Side-chain swaps in a nanobody against a DUF4333 protein

The target is a DUF4333 domain-containing protein from Sphingomonadales.

Target sequence: MAALIGCSGGIASATCEDVAARAVEIAASEPIQIRSTADPREIARTPADLRCTASAVLSDERATTLYLRAYDDNGSLMVAYQEHPFD

Starting nanobody, numbered sequentially along the chain: QVQLQESGGGLVQAGGSLRLSCAASGRIPSNYYEGWFRQAPGKEREFVAAISISGGSTNYADSVKGRFTISRDNAKNTVYLQMNSLKPEDTAVYYCAAFEPGSGRNPSYYWGQGTQVTVSS

Structure prediction before any mutation:
């Protein structure tokens, strides 16, 4: 379960910096971790959904672009990430 | 679509060795990893080992480091898990997977059917 990013006001107050930092925390328990992120950028925002990109170096030193998303799931602010855009 | 087929499971005494194989049909995207997960009865599926498609990097769960080795034969499109110094706690169904990095809701996982490994004391 993705933990809440620590912003009062939910999506409206969340930043892509917060979302990227949270993704690093989430990835710590995944088979492939995120060693670092850089240059988080907002690509879309609605009251229910924040979408970002960031440059990342993975735990095996591969550089990639991550697509990141913060969203509300039944009152919980969730973060997800992947290597391709969210639908 | 990618299809994965495991083989090499079986019954082995504690301290013994087995080698699992996972043959893939189709092309796995270059940003994917291949790996092994396992699930014992009544427990959640857990990560065991992963290797990048290039074969340049590997990652292991702490419980298997030093005993298990993952490798890849690119010509055969096949991943291997060499399991040495097996313990009864290694008893599980072992699943081959192909996946890209992402949160646990990422639909990009491909799974094999599983192969049983049983380690007797």
């Amino acid at each position: 379960m993705a933990a809440l990013i620590g912003c009062s006001g939910g999506i409206a107050s969340a930043t892509c910096e917060d979302v990227a930092a949270r993704a690093v925390e989430i990835a710590a328990s995944e088979p492939i971790q995120i060693r670092s992120t850089a240059d988080p950028r907002e690509i879309a925002r609605t009251p229910a959904d924040l979408r970002c990109t960031a440059s990342a170096v993975l735990s095996d030193e591969r550089a990639t672009t991550l697509y990141l998303r913060a969203y509300d799931d039944n009152g919980s602010l969730m973060v997800a990430y992947q290597e391709h855009p969210f639908d | 679509q990618v299809q994965l087929q495991e083989s090499g499971g079986g019954l082995v005494q504690a301290g013994g060795s087995l080698r699992l194989s996972c043959a893939a049909s189709g092309r796995i995207p270059s940003n994917y990893y291949e790996g092994w997960f396992r699930q014992a009865p009544g427990k959640e599926r857990e990560f065991v080992a992963a290797i990048s498609i290039s074969g340049g990097s590997t990652n292991y769960a702490d419980s298997v480091k030093g005993r298990f080795t993952i490798s890849r034969d690119n010509a055969k499109n096949t991943v291997y898990l060499q399991m040495n110094s097996l313990k009864p706690e290694d008893t599980a169904v072992y699943y081959c997977a192909a996946f890209e990095p992402g949160s646990g809701r990422n639909p990009s996982y491909y799974w094999g059917q599983g192969t049983q490994v049983t380690v007797s004391s």

All structures and binding outcomes here are computed predictions, not measurements.

The binder's S57, in CDR2, rests against target D60 and hydrogen-bonds to it. Is S57->D likely to make the binder stickier?

Result: No, likely far less sticky. The variant has no reliable predicted pose, probably because a carboxylate replaces the donor hydroxyl and repels the target's aspartate.

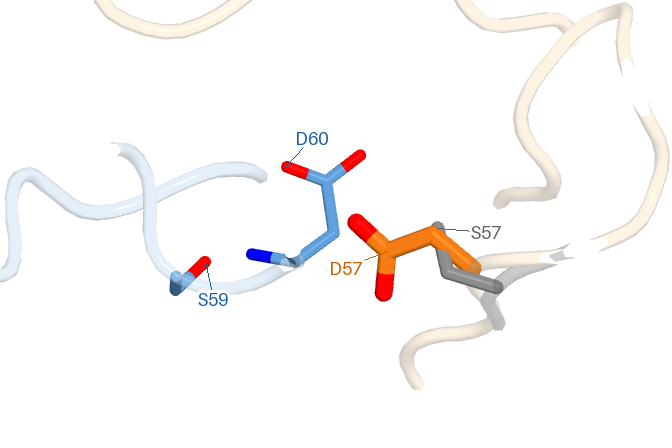
S57->D overlaid on the earlier pose, with the old side chain gray, the new one orange and target S59 and D60 blue. Throughout, dashed lines are the polar contacts of just the one model drawn; the discussion ignores those that don't recur across predictions.

In CDR3, binder F99 lies against target P31. Which way does binding move with F99->R?

Result: Downward: predicted binding deteriorates sharply, and the binder cannot be placed with confidence. Aromatic rings stack well on proline, and a flexible, charged arginine is presumably a poor substitute.

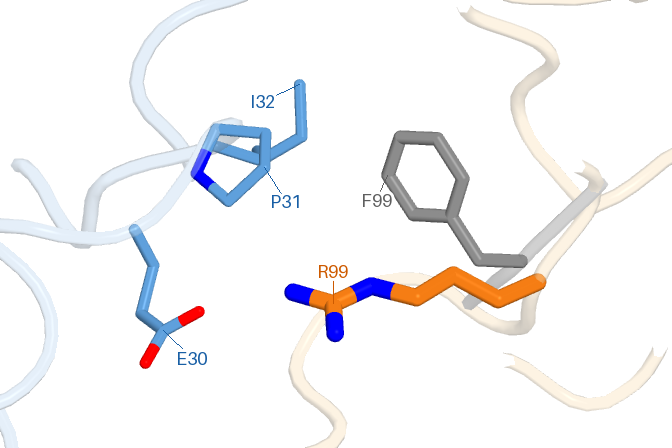
F99->R overlaid on the earlier pose, with target E30, P31 and I32.

Binder S108, also in CDR3, has no lasting contact with the target. Is S108->K harmful or helpful?

Result: Neither, apparently: predicted binding is about the same. Lysine finds no steady partner either, which may explain the indifference. The starting design remains the incumbent, the best so far.

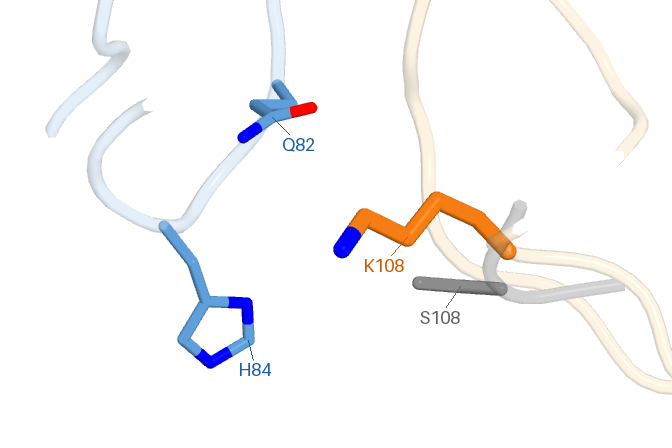
S108->K, with target Q82 and H84.

Is F99->L, which trades the binder's ring on target P31 for a branched aliphatic group, likely to make it stickier?

Result: No, likely much less sticky. No dependable pose emerges, suggesting that hydrophobicity alone cannot replace the flat ring.

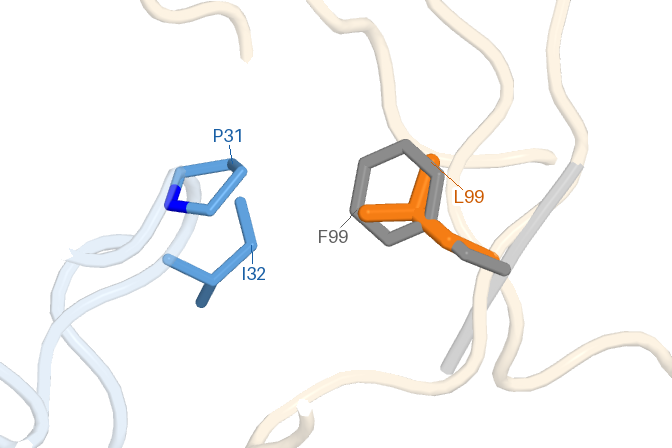
F99->L overlaid on the earlier pose, with target P31 and I32.

Binder G102, in CDR3, only grazes target E30, Y81 and Q82. In which direction does G102->Q shift binding?

Result: Upward: predicted binding improves, and this variant becomes the incumbent. The glutamine settles against target Q82, while binder E100 now leans on target E83. The added side chain plausibly fills space that glycine leaves empty.

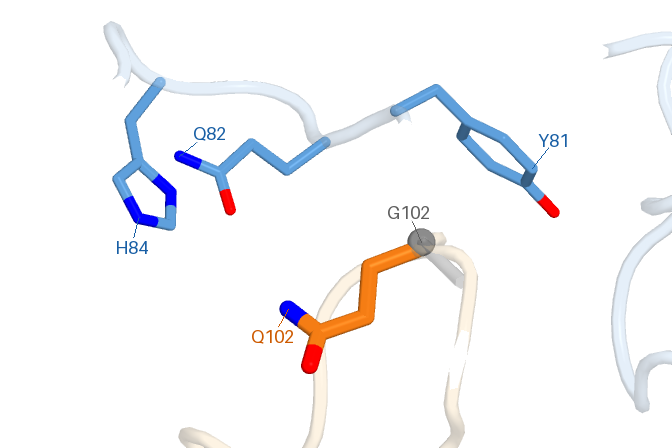
G102->Q, with target Y81, Q82 and H84.

F99->W enlarges the binder's ring beside target P31. Is it harmful or helpful?

Result: Very harmful, by prediction, with no trustworthy pose. Tryptophan is aromatic but may be too bulky where binder F37 and F47 also gather around that proline.

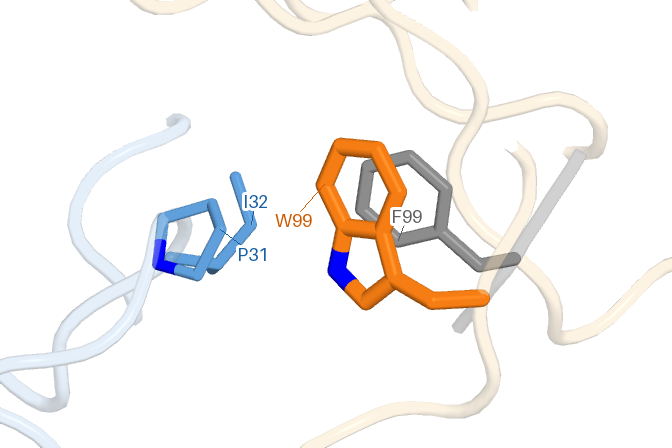
F99->W, with target P31 and I32.

Binder Y33, in CDR1, touches target I32 and D60 and hydrogen-bonds to the latter. Is Y33->R likely to make the binder stickier?

Result: No, likely far less sticky, and its placement becomes uncertain. Arginine could in principle pair with the aspartate, but that seems not to compensate for losing tyrosine's ring and hydroxyl.

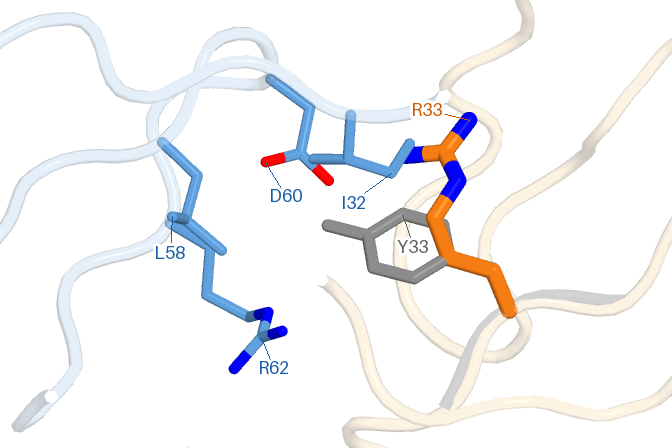
Y33->R overlaid on the earlier pose, with target I32, L58, D60 and R62.

Binder N31, in CDR1, has a backbone hydrogen bond to target R62, and both touches and hydrogen-bonds to target E83. Which way does N31->D move binding?

Result: Downward: modelled binding deteriorates greatly. The aspartate exchanges those contacts for a hydrogen bond to target H84, and binder E100 stops leaning on target E83. Binder N59 gains contact with target I32 and a hydrogen bond to target S59. Repulsion from target E83 probably drives the rearrangement.

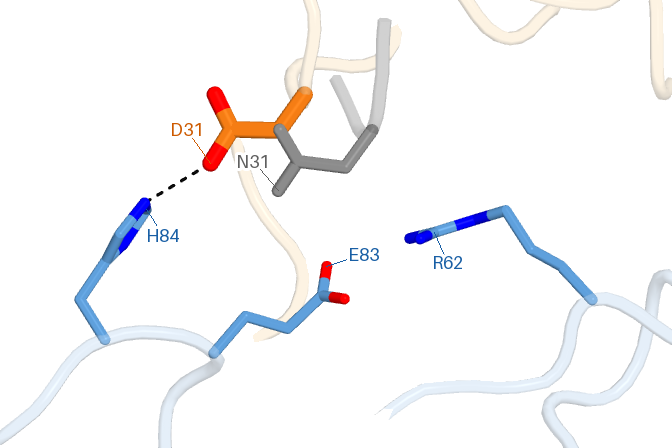
N31->D, with target R62, E83 and H84.

S57->L puts a hydrocarbon where the binder's serine hydrogen-bonds to target D60. Is it harmful or helpful?

Result: Severely harmful, in the prediction, with no convincing pose. Since aspartate also fares badly here, the site appears to need a small hydrogen-bond donor.

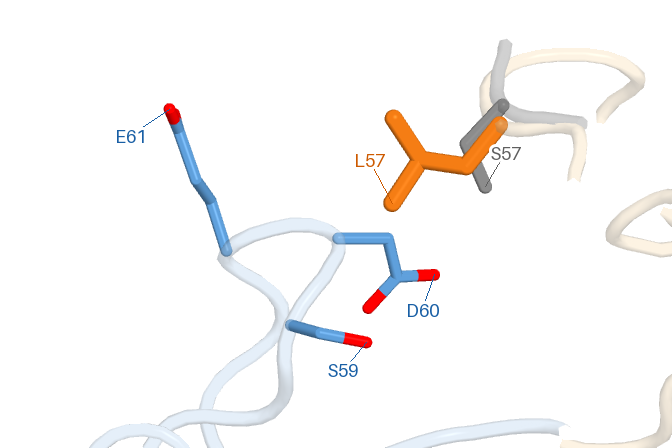
S57->L overlaid on the earlier pose, with target S59, D60 and E61.

Is N31->W, replacing the binder's asparagine beside target R62 and E83, likely to make it stickier?

Result: No, likely less sticky. Tryptophan keeps the backbone bond to target R62 and still touches target E83, but without the hydrogen bond. Binder N59 trades its bond to the backbone of target P31 for contact with target I32, and binder P101 leaves target L58. The bulk may nudge the loops out of position.

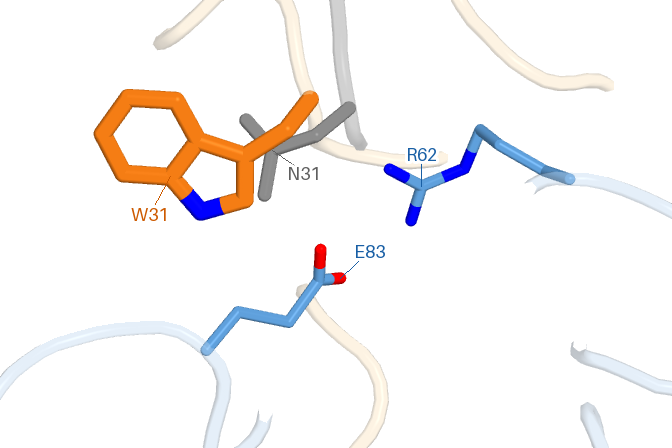
N31->W, with target R62 and E83.

With Q102 now in the binder, F99 still meets target P31. Which way does F99->L shift binding in this setting?

Result: Downward: predicted binding again falls steeply, with no settled pose. The nearby glutamine apparently does not make the ring dispensable.

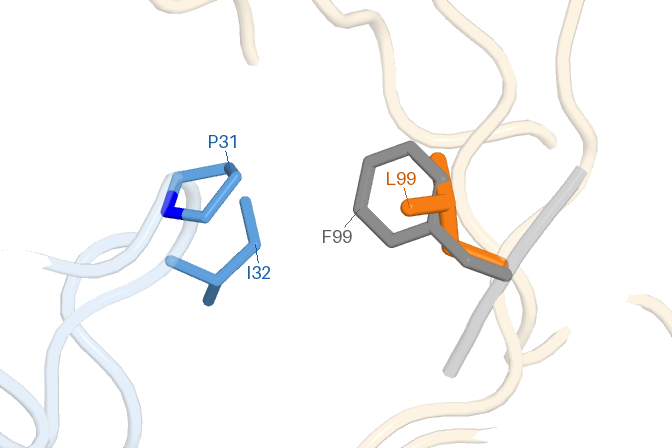
F99->L overlaid on the incumbent's pose, with target P31 and I32.

Binder E100, in CDR3, hydrogen-bonds to target H84 and lies against target E83, another acid. Is E100->S harmful or helpful?

Result: Helpful, according to the prediction, and S100 joins Q102 in the incumbent. Serine gives up the hydrogen bond and only brushes target E83. Relief from charge repulsion probably outweighs the lost contacts.

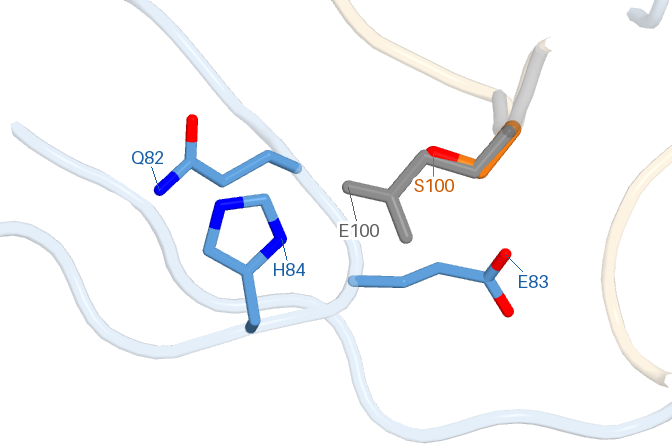
E100->S, with target Q82, E83 and H84.

Binder P101, in CDR3, nestles among target I32, L58 and E83. Is P101->L likely to make the binder stickier?

Result: No, likely less sticky. Leucine keeps those neighbours and adds target Y81, while binder N59 gains a hydrogen bond to target S59. However, binder N31 loses its hydrogen bonds to target R62 and E83, and binder Q102 its backbone bond to target Y81. Proline's rigidity may hold the surrounding bonds in register.

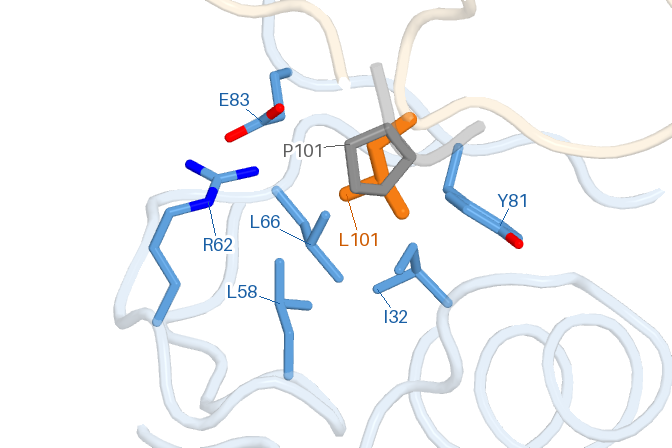
P101->L, with target I32, L58, R62, Y81 and E83.

Binder R105, in CDR3, has no consistent partner on the target. In which direction does R105->Y move binding?

Result: No real change is predicted, so the incumbent keeps its arginine. Tyrosine reaches target P31, and the contacts do not explain why this brings no gain.

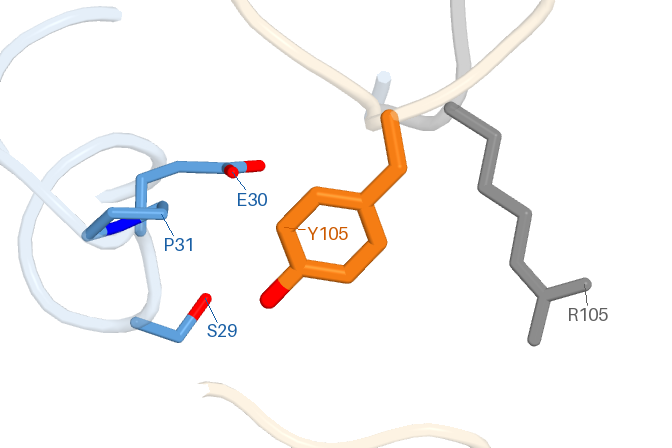
R105->Y, with target S29, E30 and P31.

Binder Q102 rests on target Q82 and has a backbone hydrogen bond to target Y81. Is Q102->F harmful or helpful?

Result: Very harmful, as modelled, leaving the pose in doubt. The position accommodates glycine and prefers glutamine, so a rigid, nonpolar ring may be too broad for it or ill suited to the target's amide.

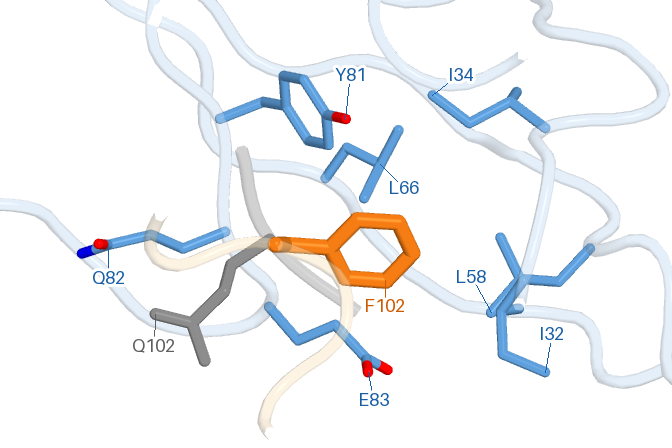
Q102->F, with target residues including I32, L58, Y81, Q82 and E83.

Binder S103, in CDR3, touches target Y81 and hydrogen-bonds to its backbone through both main chain and side chain. Is S103->G likely to make the binder stickier?

Result: Yes, likely stickier, and the swap is kept. Glycine retains only the main-chain bond. Binder G104 loses a backbone hydrogen bond to target E30, but binder R105 gains a salt bridge with target D73. Glycine's flexibility may let the loop bring these charges together.

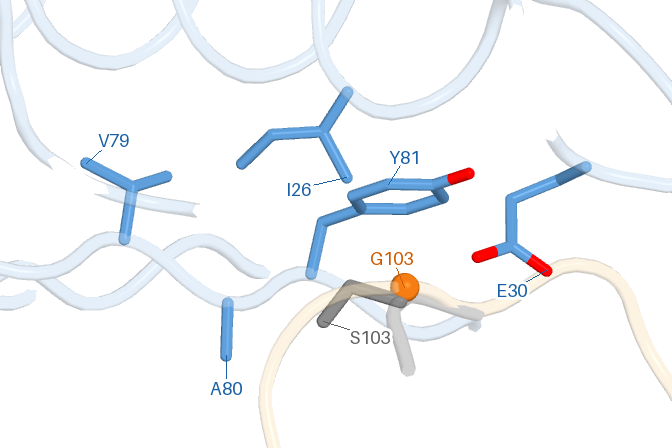
S103->G, with target I26, E30, V79, A80 and Y81.

The best design overall carries E100->S + G102->Q + S103->G and is predicted to bind far better than the starting nanobody.

Final sequence: QVQLQESGGGLVQAGGSLRLSCAASGRIPSNYYEGWFRQAPGKEREFVAAISISGGSTNYADSVKGRFTISRDNAKNTVYLQMNSLKPEDTAVYYCAAFSPQGGRNPSYYWGQGTQVTVSS

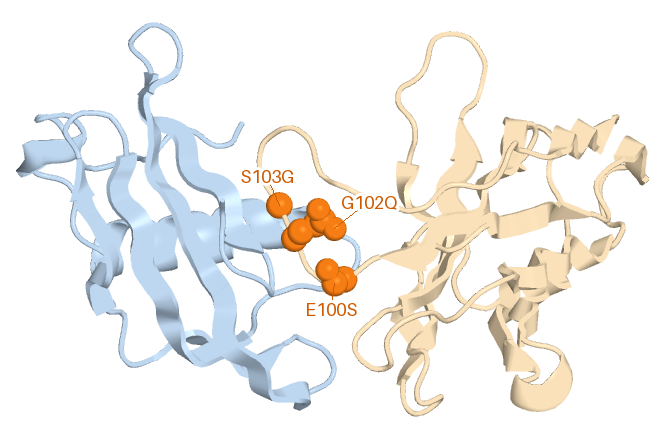
The final complex, with the target pale blue, the binder pale orange and side chains that differ from the start as orange spheres.

What does this target want from a binder? The predictions favor an aromatic cluster around target P31, formed by binder F99 and the untested framework residues F37 and F47. At binder position 99, phenylalanine far outperforms leucine, tryptophan and arginine. Facing the target's acids, they favor neutral hydrogen-bond donors: binder Y33 and S57 at target D60, and binder N31 at target E83.

Along the binder's CDR3, they favor a small neutral residue at 100, proline at 101, glutamine at 102 and glycine at 103, with the backbone bonded to target Y81 and binder R105 reaching target D73. They argue against negative charges beside target D60 or E83, and against large hydrophobic replacements at binder positions 31, 57, 101 and 102, even where these touch more of the target.